# Fitting a minibinder to a Saccharomonospora response regulator

How can a small protein cover a long strip of hydrophobic side chains while accommodating the charges and polar groups along it? That was the problem posed by this largely helical site on a Saccharomonospora response regulator with CheY-like receiver and helix-turn-helix DNA-binding domains. All structures and binding effects here were computed, not measured, and may be mistaken.

Target: MSDEHGPDDDPDVACRFTDVEIAVYLSLLQGSASLSDCCTATGLDEHTVARVLDELAGSKLVQPLSTQPRRWRAVAPNLAFLGFLSKLRAEYAKLSRQTTSLNSVLDELQTAMMSDTLDHRSTVGIEKLTDAWETQTKLTELLATARHSVRAMHPTVASDGVAGVDFSTDRALYDRGLEIRSIYPHTARRQREGLSYLRRIQEIGGQFRTTVSVPSRVILIDDRVAVLLLRSRHDGGVIAREPNIVGFFEQLFEDTWDRALPVSEYDYDEDVWREIELLVLVELSTGRSDEAIARRLDISTRTLRRYITGLYERFGVETRFQLGVAAARAGVLSGEPGLD

Starting binder: MDLEKLFEIQQKRAESLKEVSDSLEDMLKAIEDYLEDFDDDDDDDDDDDDDDFDDIFDFLDEIYDLVEEFRALRMINLAQLKTLEKLMKKEKK

Co-folded model of the target and the binder:
Amino acid sequence: MSDEHGPDDDPDVACRFTDVEIAVYLSLLQGSASLSDCCTATGLDEHTVARVLDELAGSKLVQPLSTQPRRWRAVAPNLAFLGFLSKLRAEYAKLSRQTTSLNSVLDELQTAMMSDTLDHRSTVGIEKLTDAWETQTKLTELLATARHSVRAMHPTVASDGVAGVDFSTDRALYDRGLEIRSIYPHTARRQREGLSYLRRIQEIGGQFRTTVSVPSRVILIDDRVAVLLLRSRHDGGVIAREPNIVGFFEQLFEDTWDRALPVSEYDYDEDVWREIELLVLVELSTGRSDEAIARRLDISTRTLRRYITGLYERFGVETRFQLGVAAARAGVLSGEPGLD
Amino acid sequence: MDLEKLFEIQQKRAESLKEVSDSLEDMLKAIEDYLEDFDDDDDDDDDDDDDDFDDIFDFLDEIYDLVEEFRALRMINLAQLKTLEKLMKKEKK
Repeated sequence: MSDEHGPDDDPDVACRFTDVEIAVYLSLLQGSASLSDCCTATGLDEHTVARVLDELAGSKLVQPLSTQPRRWRAVAPNLAFLGFLSKLRAEYAKLSRQTTSLNSVLDELQTAMMSDTLDHRSTVGIEKLTDAWETQTKLTELLATARHSVRAMHPTVASDGVAGVDFSTDRALYDRGLEIRSIYPHTARRQREGLSYLRRIQEIGGQFRTTVSVPSRVILIDDRVAVLLLRSRHDGGVIAREPNIVGFFEQLFEDTWDRALPVSEYDYDEDVWREIELLVLVELSTGRSDEAIARRLDISTRTLRRYITGLYERFGVETRFQLGVAAARAGVLSGEPGLD
Repeated sequence: MDLEKLFEIQQKRAESLKEVSDSLEDMLKAIEDYLEDFDDDDDDDDDDDDDDFDDIFDFLDEIYDLVEEFRALRMINLAQLKTLEKLMKKEKK
């Protein structure tokens, strides 16, 4: 009952232009106009170029001109290839729908098989993933069946994005019209690869915010599934479908989102700096060593020392004790007992 | 529900996705190689011809995006094949 595709819908498209067709077309774009010009530019013989010019004209990629000797003009690329690109995008959309349909079938099958097993009673709504392949396989399947929304929290900036692969995989999610929101740590704004990724996603309408820290990678799919990824992508993860567990992570996401800062064209502003400065000041007030603080904040000791130096400059002080006194007097540690 | 038939259909889809993305990437490389040859021959003092080259670079960008999209869809297809294998093993039990 859940098989909704037909055999006539299978893709069999080898849409390409030959290297010779490309060479002749490009030579015309670059200023060639006669048969002789194209032969010189491409290094091809007259018989081949003449045949290709006729083929390109029949395909409306070039126009023969009424001159003597005969000349040709390339149709501008955005017009010449419009039909080709439209066909490719239609094939992609068709294949994407087929992928979504199959994921729905697989999800139904997995649910039916689990309803009659002992594992269903002892692990209802929770599935443990044991390795990287299983984790990626399951995440990919769940994202392909998403109908409304994907919400993601990431503890570090990685080039993997929501799908855990790359930008083009995330683009496919956006092209399906899902509401996608992602939270990254503020440090993502300072990493070249992270910033590049965020800008590319923002250009296609992605919604991102940053916050001081994100404790775990969580991916929420529609209002029904939470995927918790372990610290190492190679260690696996957990899929939760139990409504109270999903609801807890949804609340966590929404609370974090409301306090997180949007990504702007200028990347970094006073509010982001004040959050980082406050977090470092609070950690320093605990009396932990720089190594322990750096580990808790998921930064290097070198990076931590840079923040501390910046705080010295901001408060006009030279020592850690002076910084603590100045911060207490400014009221930035007002949540700490016994401080003014 | 015939899991073996679904597996075969999905296998063919994954292969078709590979063929499309590889063909588009080959086309990209051919165009890029030609543009490098013309750049070597043509000193870059002539800005008036750039409109047609801006159009070709826009076309290349769209093809780059399509290659990535087809490959991403193929990755999802390969993941579905793995799930089908697991289901087929469970059905034999």

The 93-residue binder had two helices joined by an acidic loop. Each design was built on, and compared with, the best so far, called the working design.

## 1. D40E

The model suggested that D40E left affinity where it was. Neither aspartate nor the longer glutamate touched the target steadily from this spot in the first helix. The starting binder remained the working design.

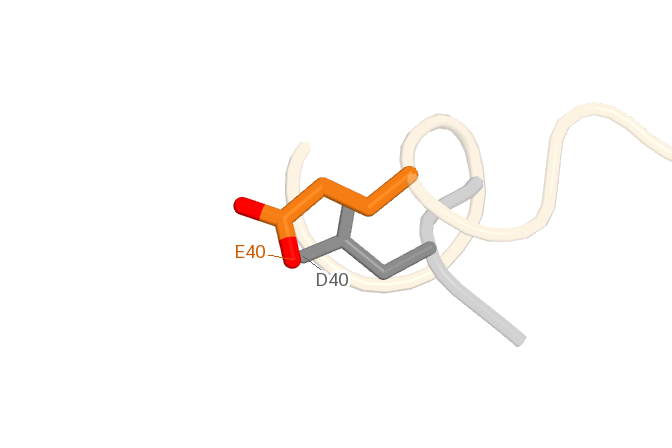
D40E, with the old side chain gray and the new one orange; target residues, blue in these close-ups, are too distant to appear. Each close-up shows one of several predicted models, with close polar atoms joined by dashes; some don't hold up in repeat predictions, and the text doesn't count them.

## 2. D52N/I56L/D65E/A72S

With D52N/I56L/D65E/A72S, the binder was predicted to bind better. In its second helix, Asn52 still lay against target Leu29, and Leu56 against target Leu26 and Pro77. Lengthening residue 65 moved its salt bridge from target Arg171 to Arg89, while Ser72 only grazed the target. Removing a charge beside a leucine may have helped, but no substitution was isolated. All four were carried forward.

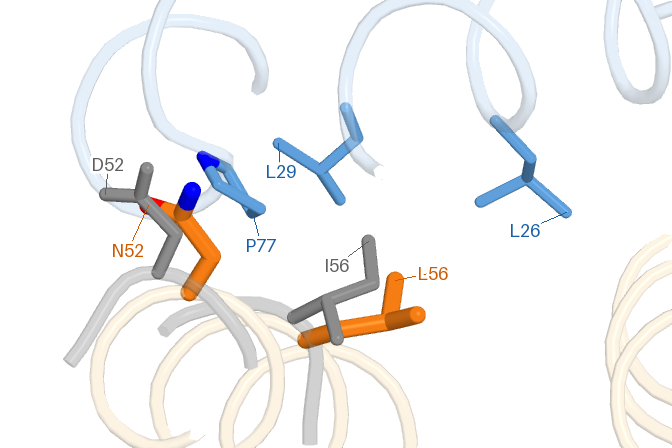
I56L and D52N with target Leu26, Leu29 and Pro77.

## 3. Q10N/D55E/E69F

All told, the Q10N/D55E/E69F variant was expected to bind more weakly. Asn10 kept its contact with target Leu102, and Glu55 added a hydrogen bond to target Asn78. Phe69 still met target Tyr92 but gave up the glutamate's salt bridge to Arg89. The new hydrogen bond did not ensure a gain, and the set was discarded.

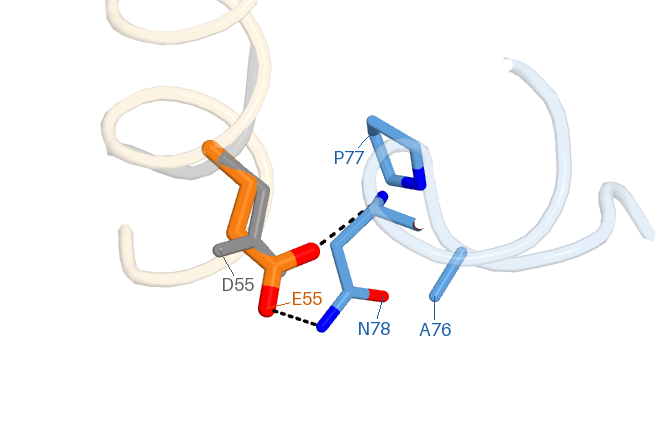
D55E with target Ala76, Pro77 and Asn78.

## 4. E69M

Once E69M was made, the modelled grip was about as tight as the working design's. Methionine retained the contact with target Tyr92 without the salt bridge to Arg89. That bridge therefore seemed dispensable, and unlikely alone to explain design 3. Glu69 stayed in place.

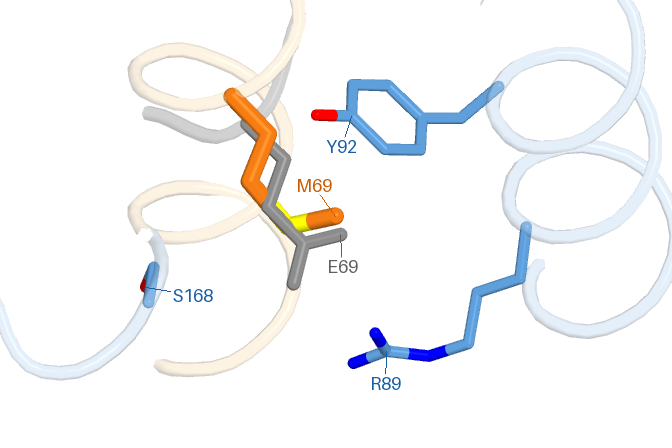
E69M with target Arg89, Tyr92 and Ser168.

## 5. R13M/S23E/L56T

Assuming the binder acquired R13M/S23E/L56T, the computed complex was less stable. In the first helix, Met13 touched target Leu95 but lost arginine's hydrogen bond to Gln98, while Glu23 gained a salt bridge to target Arg16. The shorter, more polar Thr56 left target Leu26 and only brushed Pro77. The binder shifted, and its residues 52 and 53 lost their contacts, suggesting a loosened end of the interface. Nothing was kept.

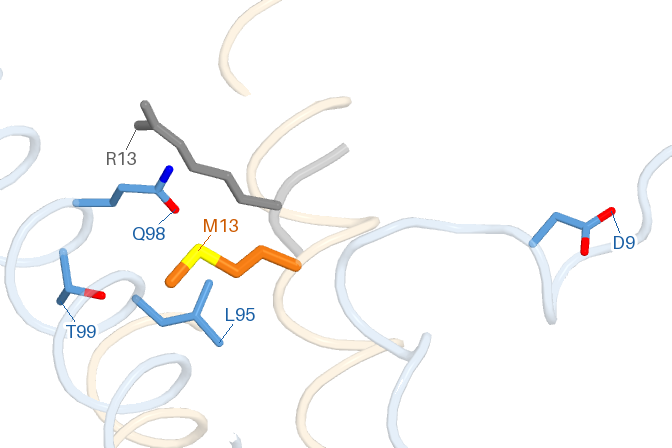
R13M with target Asp9, Leu95, Gln98 and Thr99.

## 6. R13H/F70N/L73W/K82N

In the calculations, R13H/F70N/L73W/K82N appeared to compromise binding severely. The binder could not be placed reliably, so only the old contacts offered clues. Arg13 had bonded to target Gln98, while Lys82 was peripheral. Phe70 had rested on target Tyr92, and Leu73 among target Tyr92, Leu95, Ser96 and Thr99. A polar asparagine and a bulky tryptophan plausibly spoiled this central packing. The design was dropped.

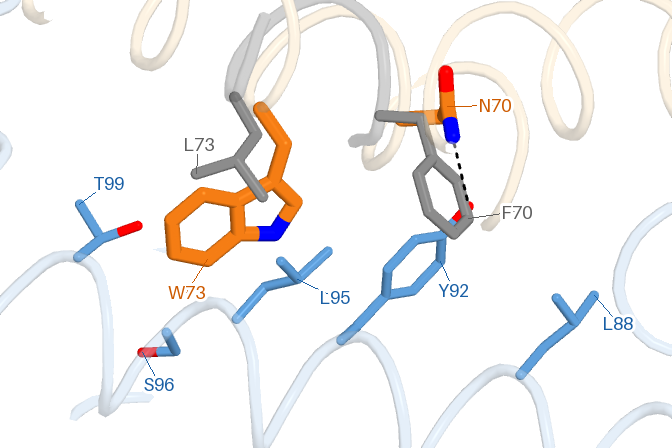
L73W and F70N with target Leu88, Tyr92, Leu95, Ser96 and Thr99.

## 7. E62D

The model indicated that E62D left affinity essentially unchanged. The shorter acid still touched target Leu85 and paired with Arg89, although binder Glu65 and Leu66 lost contact with that arginine. Either acid seemed adequate, and Glu62 was retained.

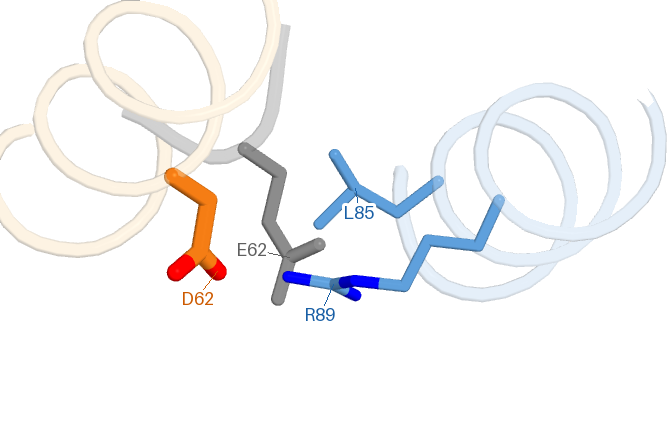
E62D with target Leu85 and Arg89.

## 8. I9V/R13E/L56H/M75A

With I9V/R13E/L56H/M75A, predicted binding was worse. Val9 and Ala75 gave up only marginal contacts. Glu13 reversed a charge and lost the hydrogen bond to target Gln98, and His56 kept target Pro77 but not Leu26. As in design 5, positions 13 and 56 changed together, so their costs could not be separated. The set was rejected.

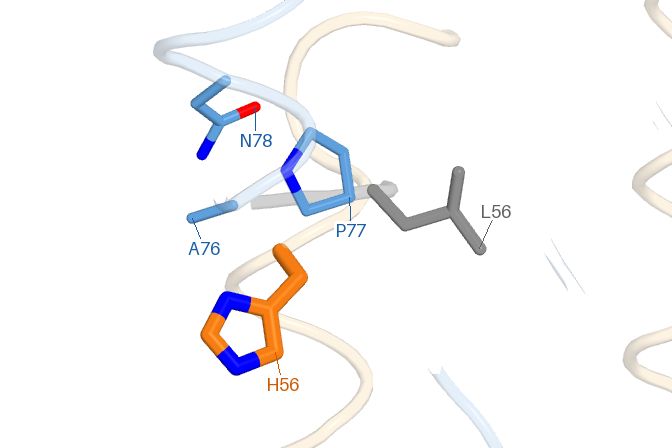
L56H with target Ala76, Pro77 and Asn78.

## 9. Y34H/L66P/L73I

Overall, the Y34H/L66P/L73I variant bound far more weakly in the model. His34 still met target Ala23 and Leu26 but lost tyrosine's hydrogen bond to Gln30. Ile73 preserved all of leucine's partners. Pro66 kept target Leu88 but lost Arg89, as did binder Glu62. Proline cannot donate a backbone hydrogen bond, so distortion of the second helix was a likely, though unproven, cause. None was carried forward.

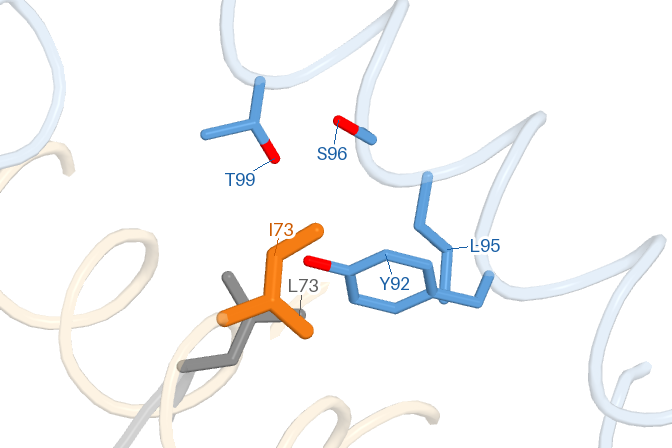
L73I with target Tyr92, Leu95, Ser96 and Thr99.

## 10. A30V/L60A/E69M

Once A30V/L60A/E69M was introduced, the binder was expected to grip more tightly than the working design. Where Ala30 had hardly reached the target, the larger Val30 settled against target Asp19, Ile22 and Ala23. Position 60 made no steady contact either way, and Met69 lay against target Tyr92 and Arg171. Since E69M alone had been neutral, filling the space at position 30 was an attractive explanation, though never tested separately. This became the working design.

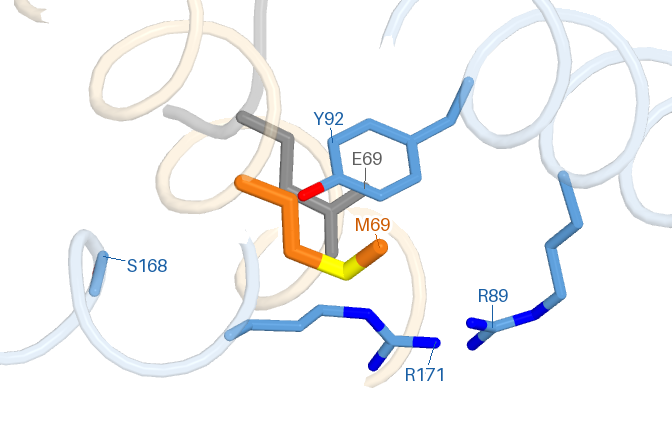
E69M with target Arg89, Tyr92, Ser168 and Arg171.

## 11. Y34E/Y64L/I76V/K90L

Given Y34E/Y64L/I76V/K90L, the complex was predicted to be less stable. Glu34 lost contact with target Gln30 and put a charge, in place of a ring, beside target Leu26, a plausible penalty. Leu64 lost only a glancing contact, Val76 kept target Ala144 and added Thr99, and Leu90 stayed on target Met113. The working design stood.

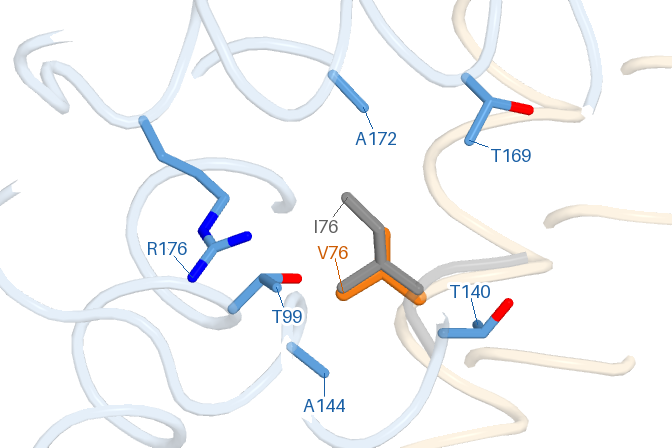
I76V with target residues including Thr99, Thr140 and Ala144.

## 12. D39P/D45E/D50P/M69D

According to the modelling, D39P/D45E/D50P/M69D appeared to weaken binding. Both prolines entered helices flanking the loop, and Pro50 removed a salt bridge to target Arg302. Glu45, in the loop, had no steady partner. Asp69 kept target Tyr92 and gained a backbone hydrogen bond to Ser168, but lost Arg171. The binder shifted, pulling its Leu24 off target Phe84 and its Met27 off target Phe17 and Ile22, perhaps because the prolines disturbed the helices. These changes were abandoned.

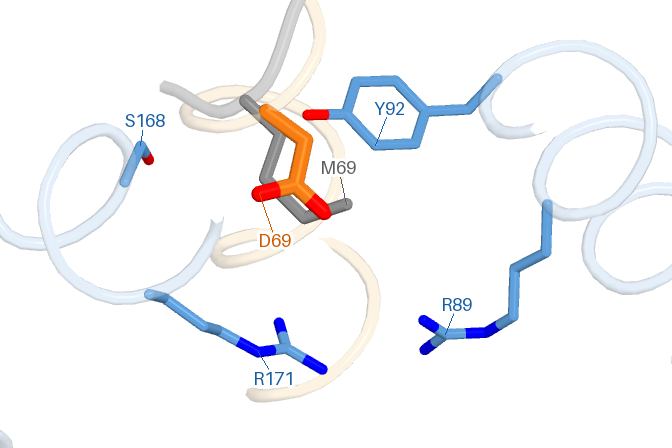
M69D with target Arg89, Tyr92, Ser168 and Arg171.

## 13. A14I/D44G/K90I

The model suggested that A14I/D44G/K90I left affinity about level. Ile14 found no steady partner, and Gly44, in the loop, lost only a faint contact with target Arg302. Ile90 touched target Met113 as lysine had. Added hydrophobicity brought no evident benefit here, and the set was not adopted.

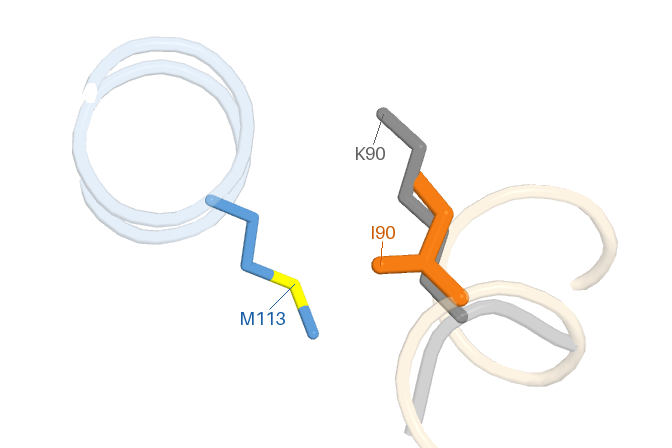
K90I with target Met113.

## 14. D2M

With D2M, the binder was expected to bind equally well. Neither side chain engaged the target steadily from the amino-terminal loop. Binder Glu65 lost its salt bridge to target Arg89 as small contacts formed elsewhere, with no apparent net effect. Asp2 stayed.

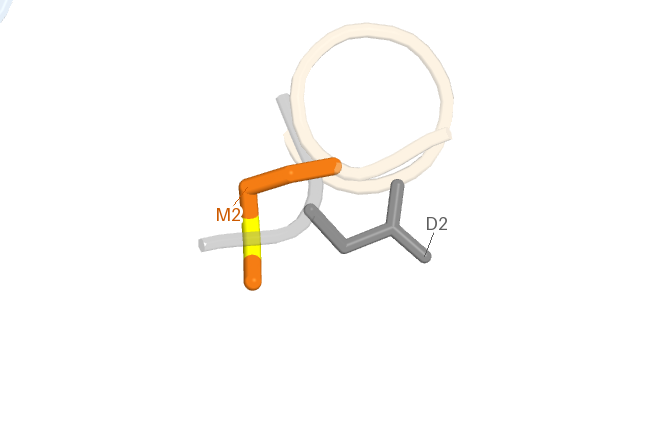
D2M, with no target residue near enough to be drawn.

## 15. M27I

All told, the M27I variant was predicted to bind more strongly. Ile27, in the first helix, kept target Phe17 and Ile22 but gave up methionine's reach to Phe81 and Phe84. Farther along, binder Arg13 gained a salt bridge to target Asp12 and contact with Leu95. The compact, less flexible isoleucine may have seated the helix better, though the local contacts alone did not explain the gain. M27I was kept.

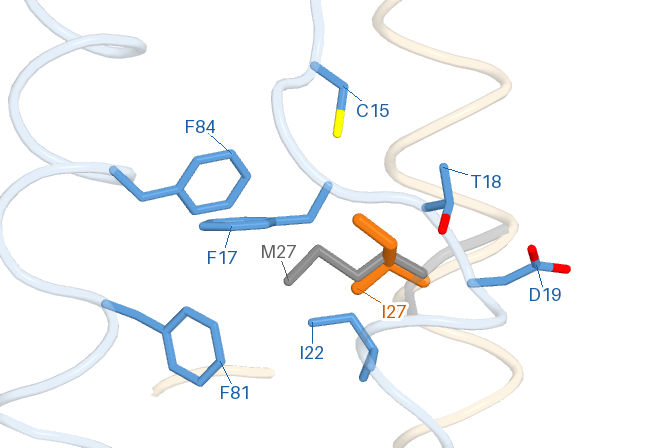
M27I with target residues including Phe17, Ile22, Phe81 and Phe84.

## What the target wants from a binder

Design 15 was the best overall, with a confidently modelled interface and far better predicted binding than the start. It carried M27I/A30V/D52N/I56L/L60A/D65E/E69M/A72S.

Final binder: MDLEKLFEIQQKRAESLKEVSDSLEDILKVIEDYLEDFDDDDDDDDDDDDDNFDDLFDFADEIYELVEMFRSLRMINLAQLKTLEKLMKKEKK

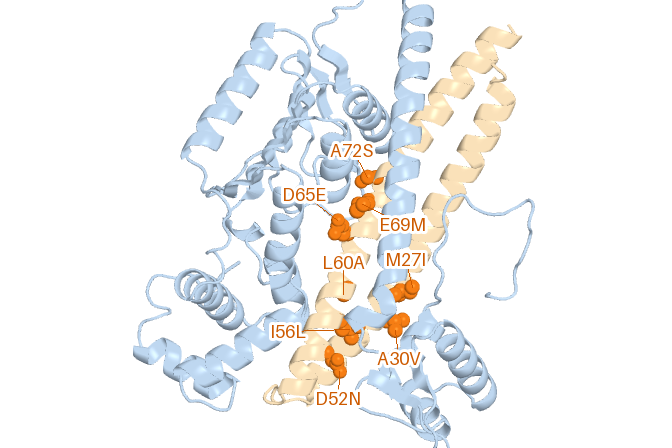
The final complex, with the target pale blue, the binder pale orange and side chains that differ from the start as orange spheres.

The predictions favored a continuous hydrophobic face on two intact helices. Branched aliphatic side chains at binder positions 27 and 30 suited the patch around target Ile22, and Tyr34 and Leu56 covered target Leu26. Binder Leu24, Phe59, Leu66, Phe70 and Leu73 followed the target helix from Phe81 to Thr99, and binder Leu6, Leu84 and Leu87 continued along target Leu102 to Met113. Many of these were never varied, so their importance was inferred from contacts.

The favored polar groups were an arginine at binder position 13 for target Asp12 and Gln98, acids at 62 and 65 for target Arg89 and Arg171, and a glutamine at 80 for target Thr99 and Asn103. Position 69 accepted glutamate or methionine, and peripheral positions such as 2 and 40 offered little.

Although the evidence came from combined substitutions, the predictions argued against prolines in the helices, replacing Arg13 or Tyr34, polar side chains at 56 or 70, and a bulky ring at 73.